# Designing a minibinder for cob(I)alamin adenosyltransferase

The target is cob(I)alamin adenosyltransferase from Bacillota, or possibly one domain of it.

Target sequence: MDEEGLFCDFEILSDGISSYFGLSLAIARDRAYPDDICNILEWLAEMSLHVNGSLRGKLAVEQKDLDRLYEIYYFYKDKIHVEGFTLPVGSYLSCHLNVLRYKTKELVRLLHKIDQQQEKVPKILFSFTNLLANFLYVLSCYINFLDRMENKPFISKSYR

Starting binder sequence: GLTAEEFGEELIKDLAKIIVFREEEKKEAKEAYNKYSKDGKVSFENFLKLAEALHNIMMLDWSDLSILQEIVNR

Here is the predicted structure of the unmutated complex.
């Protein structure tokens, strides 16, 4: 059993997610996206490090953080119009957010492995990271809208 | 096979485990299941339609289709 490996994998991945939020913020500033977008990206870079420390350190994700994420999730969800699954293509920032979405889902899978194999993971970490993945998809669609890029449909051949 | 109420409970438990969705979204998900299921079963041809509806309602990710497939086969 590689107990140290799962915690290390989780901490490396969440650190990487924070760095990718940092890169996303640099892109957003360089290309003059609205301040609210930039502020959200900076906040999520910080929150990713709080998630990073919350398993072996003190829990640093609070209900107020989750409430804020719900607020921004629904704020942007109500602004997008998506019908069916979409390809992860579009503007540079949108594509980067979709990579972050995928990495966040990897992080959720690591949390499940730790919870099943080693010790109980606080429920709020599952809530925050699961909602974060949904938010990143929503934001990626919204960024494409701002950049006048189509959220191109994906039509599966495998499920027909 | 599941009833619409049972589907809603399993979906919330397994896909978003601890995400609190709007009551409107939960209702729409149950209605989508009712639309695309027959006798507690979802045909192969209706499975993708159900998945697309859940994506539109609650952002079901393409990578979560295996979880949805497990739920509908209970």
């Amino acid at each position: 059993m590689d107990e140290e490996g799962l915690f290390c994998d989780f901490e490396i991945l969440s650190d990487g997610i924070s760095s990718y939020f940092g890169l996303s913020l640099a892109i957003a500033r360089d290309r003059a996206y609205p301040d609210d977008i930039c502020n959200i990206l900076e906040w999520l870079a910080e929150m990713s490090l709080h998630v990073n420390g919350s398993l072996r350190g003190k829990l640093a994700v609070e209900q107020k953080d989750l409430d804020r994420l719900y607020e921004i999730y629904y704020f942007y969800k109500d602004k997008i119009h998506v019908e069916g699954f979409t390809l992860p293509v579009g503007s540079y920032l949108s594509c980067h957010l979709n990579v972050l979405r995928y990495k966040t889902k990897e992080l959720v899978r690591l949390l499940h492995k730790i919870d099943q194999q080693q010790e109980k993971v606080p429920k709020i970490l599952f809530s925050f990271t699961n909602l974060l993945a949904n938010f990143l998809y929503v934001l990626s669609c919204y960024i494409n809208f701002l950049d006048r890029m189509e959220n191109k449909p994906f039509i599966s051949k495998s499920y027909r | 096979g599941l009833t619409a109420e049972e589907f809603g409970e399993e979906l919330i438990k397994d896909l978003a485990k601890i995400i609190v969705f709007r009551e409107e979204e939960k209702k729409e998900a149950k209605e989508a299941y009712n639309k695309y299921s027959k006798d507690g079963k979802v045909s192969f041809e209706n499975f993708l339609k159900l998945a697309e509806a859940l994506h539109n309602i609650m952002m079901l990710d393409w990578s979560d289709l295996s979880i949805l497939q497990e739920i509908v086969n209970r």

Every structure and binding outcome described here is a computed prediction, not a measurement.

## 1. Leu48Met

Q: The binder's Leu48, in helix 3, rests against target Phe85 and Tyr159. Is Leu48Met expected to increase affinity?

A: No; little change is expected, and the parent sequence stays. Methionine reaches the same two rings, so either hydrophobic side chain seems to serve.

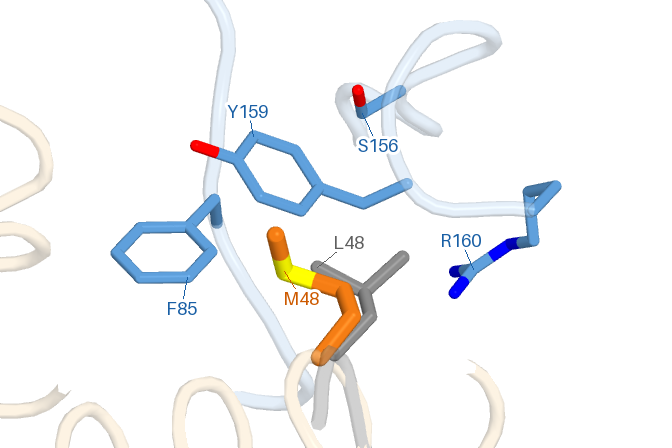
Leu48Met near target Phe85 and Tyr159, with the old side chain gray, the new one orange and target residues blue. Here and below, any dashes link polar atoms that lie close in one sampled model; a bond that most other predictions lack is treated as absent in the text.

## 2. Leu60Lys

Q: The binder's loop residue Leu60 only grazes target Phe85. How does the Leu60Lys mutant bind compared with the parent sequence?

A: It is predicted to bind far more weakly, with no reliable placement on the target. That slight contact does not explain the loss; perhaps a charge is poorly accommodated here.

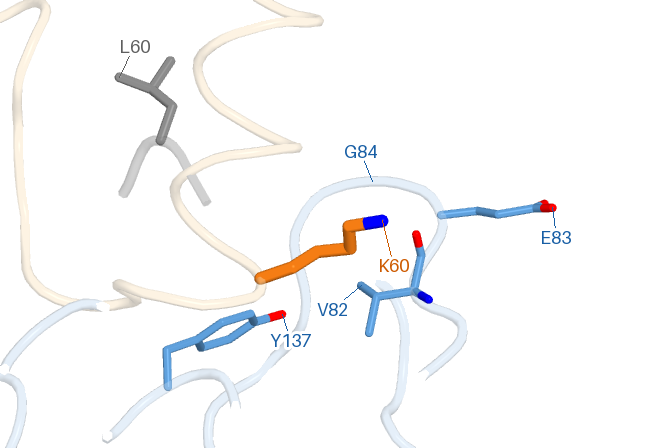
Leu60Lys laid onto the parent's pose, near target Val82, Glu83, Gly84 and Tyr137.

## 3. Glu25Met

Q: The binder's Glu25, in helix 2, lies against target Tyr74, hydrogen-bonds to it and forms a salt bridge with Lys77. Is Glu25Met a stronger binder than the parent sequence, or a weaker one?

A: A much weaker one is predicted, and its bound position is uncertain. Methionine offers bulk but no carboxylate, which probably costs both polar interactions.

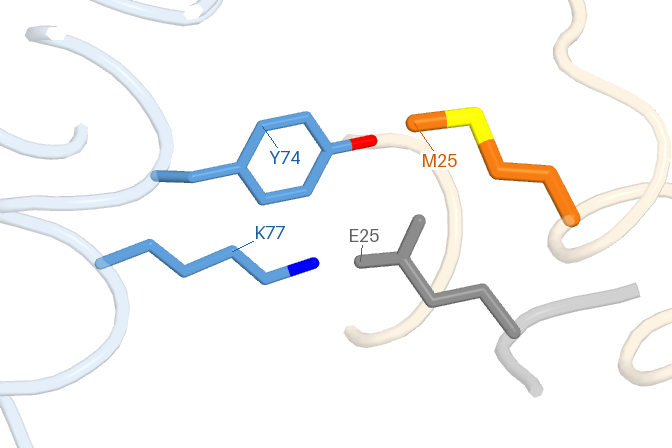
Glu25Met beside target Tyr74 and Lys77.

## 4. Phe47Leu

Q: The binder's Phe47, in helix 3, contacts target Tyr159. Is Phe47Leu expected to increase affinity?

A: No; a large decrease is expected. Leucine still meets Tyr159, and binder Met59 and Asp61 even add packing against target Lys77 and Arg101, so the contacts leave this unexplained. The aromatic ring may fit better or support the binder's fold.

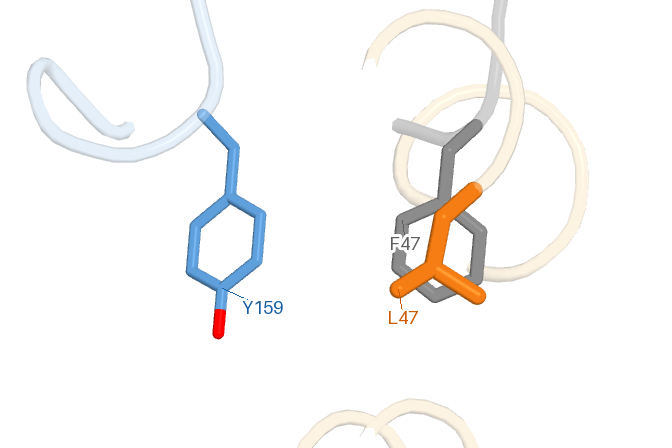
Phe47Leu beside target Tyr159.

## 5. Ala51Val, Ile57Val and Asp64Glu

Q: In binder helix 3, Ala51 touches target Phe85 and the Ile57 backbone hydrogen-bonds to Lys77. The binder's loop residue Asp64 pairs with target Lys105. How does a mutant with Ala51Val, Ile57Val and Asp64Glu bind compared with the parent sequence?

A: It is predicted to bind much more weakly, without a dependable bound arrangement. Each replacement is conservative, but valine could crowd Phe85, or the longer acid could misalign the salt bridge. None can be blamed individually.

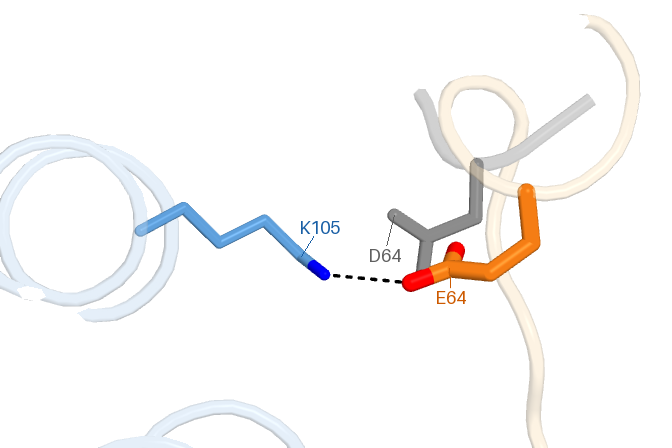
Asp64Glu beside target Lys105.

## 6. Arg22Tyr

Q: The binder's loop residue Arg22 lies along target Tyr74, makes a backbone hydrogen bond to it and forms a salt bridge with Asp78. Is Arg22Tyr a stronger binder than the parent sequence, or a weaker one?

A: A far weaker one is predicted, with no trustworthy binding geometry. A rigid, neutral ring probably cannot replace arginine's flexible reach and positive charge.

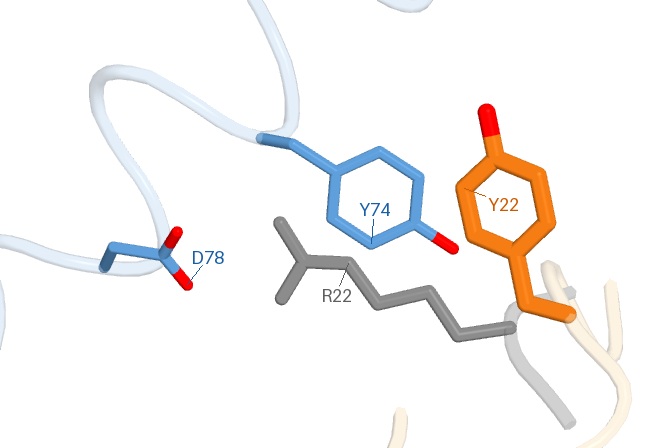
Arg22Tyr laid onto the parent's pose, near target Tyr74 and Asp78.

## 7. Val20Phe

Q: The binder's loop residue Val20 hydrogen-bonds to target Tyr70 through its backbone. Is Val20Phe expected to increase affinity?

A: No; a decrease is expected. Phenylalanine contacts target Tyr70, Ser127, Asn130 and Leu131, and its backbone now bonds to Asn134. However, binder Ile19 loses Tyr70 and Asn130, and Ile18 loses its bond to Ser127. The ring appears to displace its neighbours and shift the loop.

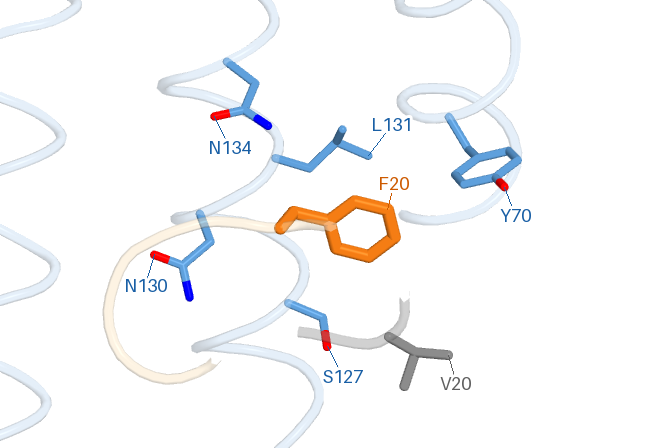
Val20Phe, with the old binder laid onto the new pose, near target Tyr70, Ser127, Asn130, Leu131 and Asn134.

## 8. Arg22Ala

Q: The binder's Arg22 engages target Tyr74 and Asp78. How does Arg22Ala bind compared with the parent sequence?

A: It is predicted to bind far more weakly, and its placement is unresolved. Since small and bulky neutral residues both fare badly, the likely cause is the loss of arginine's charge and reach.

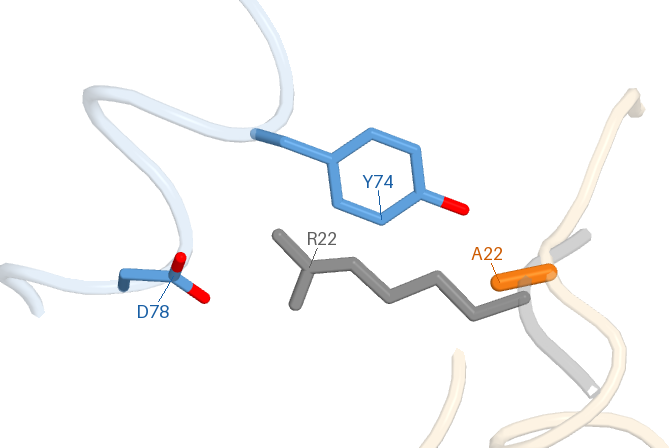
Arg22Ala laid onto the parent's pose, near target Tyr74 and Asp78.

## 9. Ile18Gln

Q: The binder's loop residue Ile18 makes a backbone hydrogen bond to target Ser127. Is Ile18Gln a stronger binder than the parent sequence, or a weaker one?

A: A stronger one is predicted, and it becomes the parent sequence. The backbone bond persists, while binder Asp61 gains a salt bridge with target Lys105. Glutamine may suit this partly polar spot, though its local contacts do not explain the gain.

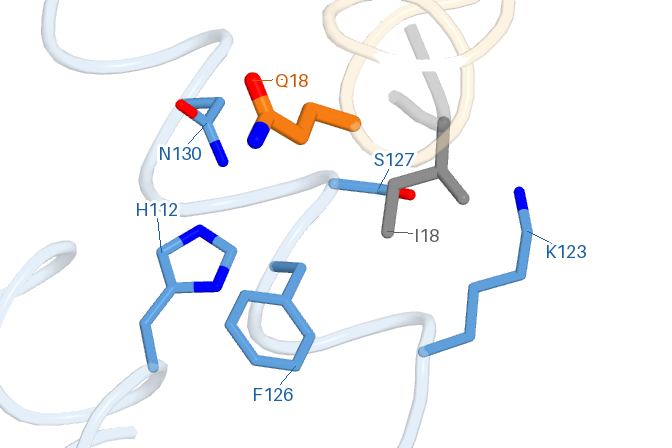
Ile18Gln near target Lys123, Phe126, Ser127 and Asn130.

## 10. Glu25Met with Gln18 present

Q: In the new parent sequence, binder Glu25 still engages target Tyr74 and Lys77. Is Glu25Met expected to increase affinity here?

A: No; a large decrease is again expected, with no reliable bound position. The repeat supports the inference that the carboxylate helps anchor the binder.

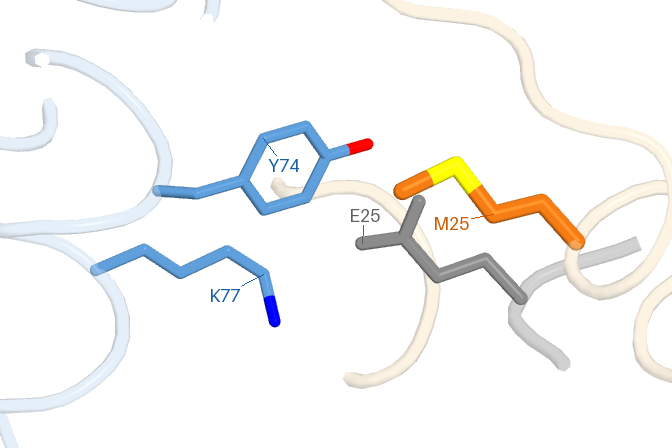
Glu25Met beside target Tyr74 and Lys77.

## 11. Ala16Asn, Gln18Pro and Asp64Ile

Q: In the binder's loops, Ala16 has no steady target contact, Gln18 bonds to target Ser127 and Asp64 pairs with Lys105. How does a mutant with Ala16Asn, Gln18Pro and Asp64Ile bind compared with the parent sequence?

A: It is predicted to bind more weakly. Asn16 reaches target Asn130 and Ile64 meets Phe85, but the salt bridge disappears and Pro18 merely brushes Ser127. The lost polar interactions may outweigh the new packing, though their separate effects are unknown.

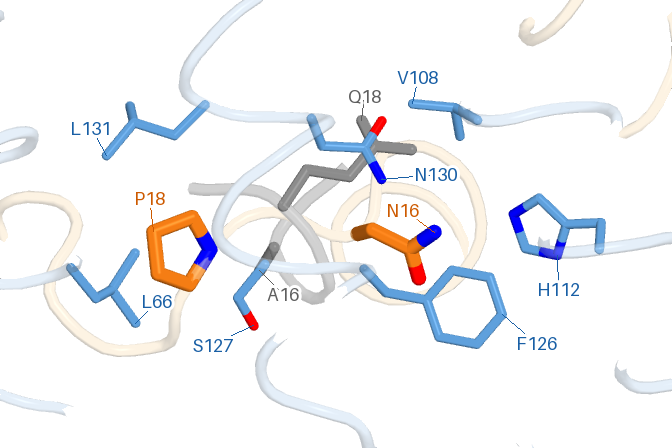
Gln18Pro and Ala16Asn, with the old binder laid onto the new pose, near target Phe126, Ser127 and Asn130.

## 12. Val20Leu

Q: The binder's Val20 makes its backbone bond to target Tyr70. Is Val20Leu a stronger binder than the parent sequence, or a weaker one?

A: Neither; it is predicted to bind about equally, so the parent stays. The bond survives, although binder Asn56 loses contact with target Val82. Unlike phenylalanine, leucine seems to fit without shifting the loop.

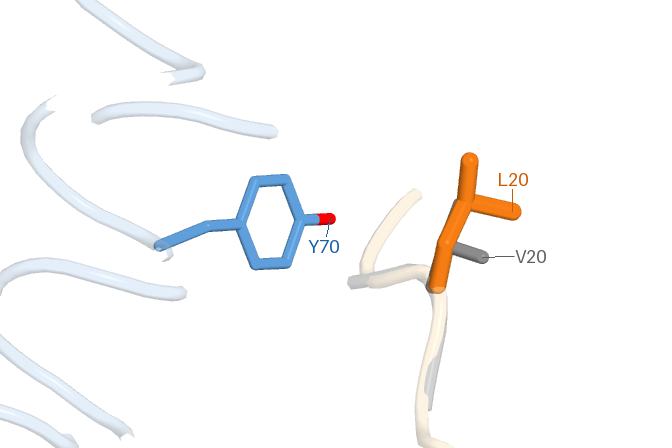
Val20Leu beside target Tyr70.

## 13. Gln18Thr, Val20Ile and Glu52Gln

Q: The backbones of binder Gln18 and Val20 bond to target Ser127 and Tyr70, respectively, while binder Glu52, in helix 3, lies against target Gly84 and Phe85. Are Gln18Thr, Val20Ile and Glu52Gln together expected to increase affinity?

A: No; little change is expected, and the parent sequence stays. Thr18 adds hydrogen bonds to Ser127 and touches target Lys123, while Ile20 and Gln52 keep the old contacts. The extra bonds may only replace bonds to water, or the replacements may offset one another.

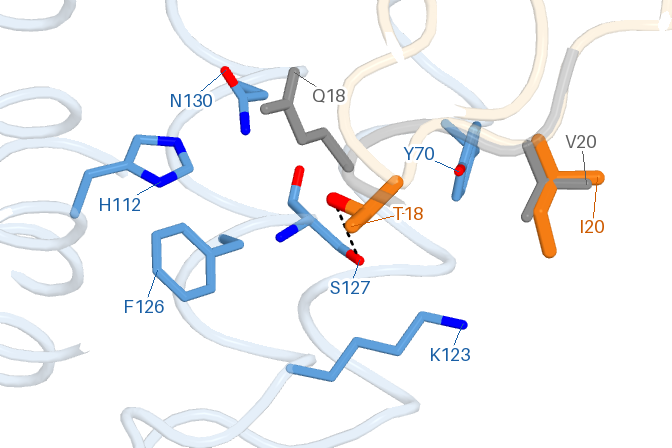
Gln18Thr and Val20Ile near target Tyr70, Lys123 and Ser127.

## 14. Phe44Leu, Glu52Gln and Asp61Ile

Q: In binder helix 3, Phe44 touches target Tyr159, and Glu52 touches Gly84 and Phe85. The binder's loop residue Asp61 forms salt bridges with target Arg101 and Lys105. How does a mutant with Phe44Leu, Glu52Gln and Asp61Ile bind compared with the parent sequence?

A: It is predicted to bind much more weakly. Leu44 has no steady contact, Gln52 only skims its partners, and Ile61 sits against target Arg101 and Tyr137 without salt bridges. Removing an acid beside two positive residues is a plausible cause, but is not tested alone.

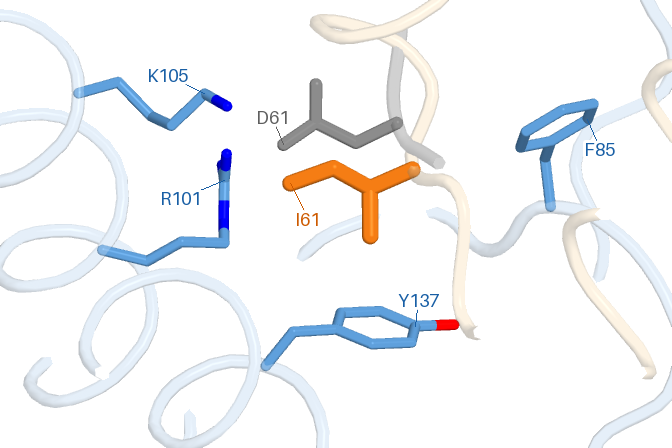
Asp61Ile near target Arg101, Lys105 and Tyr137.

## 15. Gln18Ile, Ile19Gly and Arg22Thr

Q: Along one binder loop, Gln18 bonds to target Ser127, Ile19 nestles against Tyr70, Asn130 and Leu131, and Arg22 engages Tyr74 and Asp78. Do Gln18Ile, Ile19Gly and Arg22Thr together give a stronger binder than the parent sequence, or a weaker one?

A: A far weaker one is predicted. Positions 18 and 19 lose steady contact, Thr22 keeps only its packing against Tyr74, and binder Val20 loses its bond to Tyr70. The loop seems to loosen, and all three replacements could contribute.

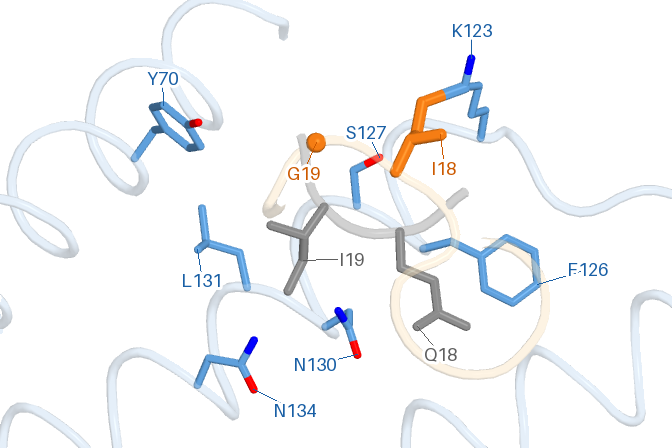
Gln18Ile and Ile19Gly near target Tyr70, Ser127, Asn130 and Leu131.

## 16. Phe21Leu, Phe44Glu and Trp62Arg

Q: The binder's loop residue Phe21 grazes target Tyr74 and Asn134, and its Phe44 touches Tyr159. Its Trp62, also in a loop, contacts target Phe85, Phe154 and Tyr159. Are Phe21Leu, Phe44Glu and Trp62Arg together expected to increase affinity?

A: Yes, an increase is expected, and this mutant becomes the parent sequence. Leu21 just brushes target Tyr74, and Glu44 brushes Arg160. Arg62 keeps Phe85 and Phe154 and hydrogen-bonds to the target's Thr86 backbone, despite the like charge of nearby Arg101. Binder Leu48 leaves Phe85 and Tyr159, while Leu65 and Gln69 pick them up, respectively. The new bond and repacking may help, but no single replacement can be credited.

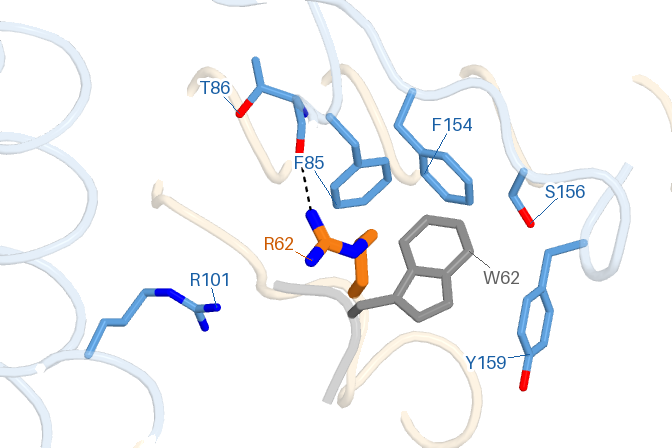
Trp62Arg near target Phe85, Thr86, Arg101 and Phe154.

## 17. Ile19Asn

Q: The binder's Ile19 sits against target Tyr70, Asn130 and Leu131. How does Ile19Asn bind compared with the parent sequence?

A: It is predicted to bind far more weakly. Asparagine hydrogen-bonds to target Asn134 and, through its backbone, to Asn130, but gives up isoleucine's packing. Polar bonds apparently cannot replace hydrophobic cover over Tyr70 and Leu131.

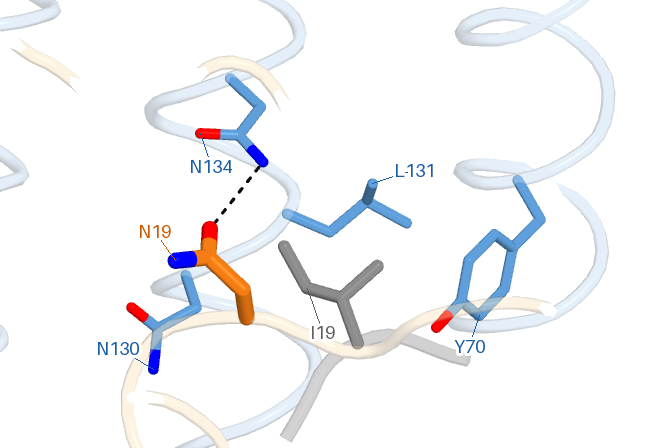
Ile19Asn near target Tyr70, Asn130, Leu131 and Asn134.

## What this target wants from a binder

The best design is mutant 16, carrying Ile18Gln, Phe21Leu, Phe44Glu and Trp62Arg. It is predicted to bind more tightly than the start, with a confidently modelled interface.

Final binder sequence: GLTAEEFGEELIKDLAKQIVLREEEKKEAKEAYNKYSKDGKVSEENFLKLAEALHNIMMLDRSDLSILQEIVNR

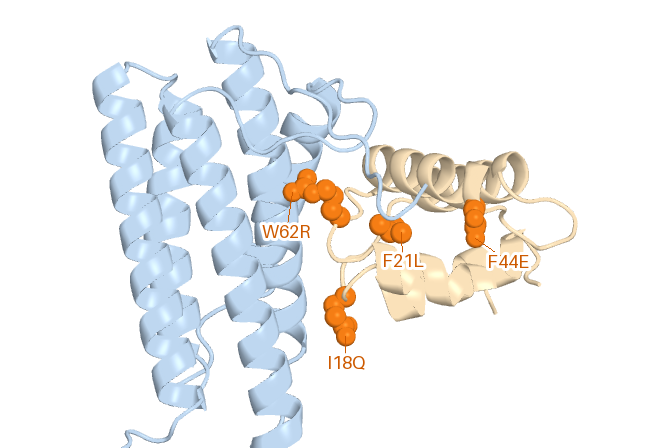
The final complex, with the target pale blue, the binder pale orange and side chains that differ from the start as orange spheres.

Along the target's helices, the predictions favor hydrophobic Ile19 against Tyr70 and Leu131, and acidic Glu25 at Tyr74 and Lys77. They also favor Arg22 beside Tyr74, although its salt bridge to Asp78 is absent from the final model. Binder position 18 does better with glutamine than isoleucine, and position 20 accepts a medium-sized aliphatic residue.

Around target Phe85 and Tyr159, they favor keeping the binder's aromatic Phe47 and hydrophobic Leu60. Evidence for small Ala51, acidic Asp61 facing target Arg101 and Lys105, and Arg62 comes only from combined replacements. Binder His55, Asn56 and Met59 engage target residues including Gly84 and Tyr137, but are never varied.

The predictions argue against a bulky ring at binder position 20, asparagine at 19, lysine at 60, leucine at 47, and removing the charge at 22 or 25. They favor preserving the loop's packing and the Glu25 anchor over adding contacts at their expense.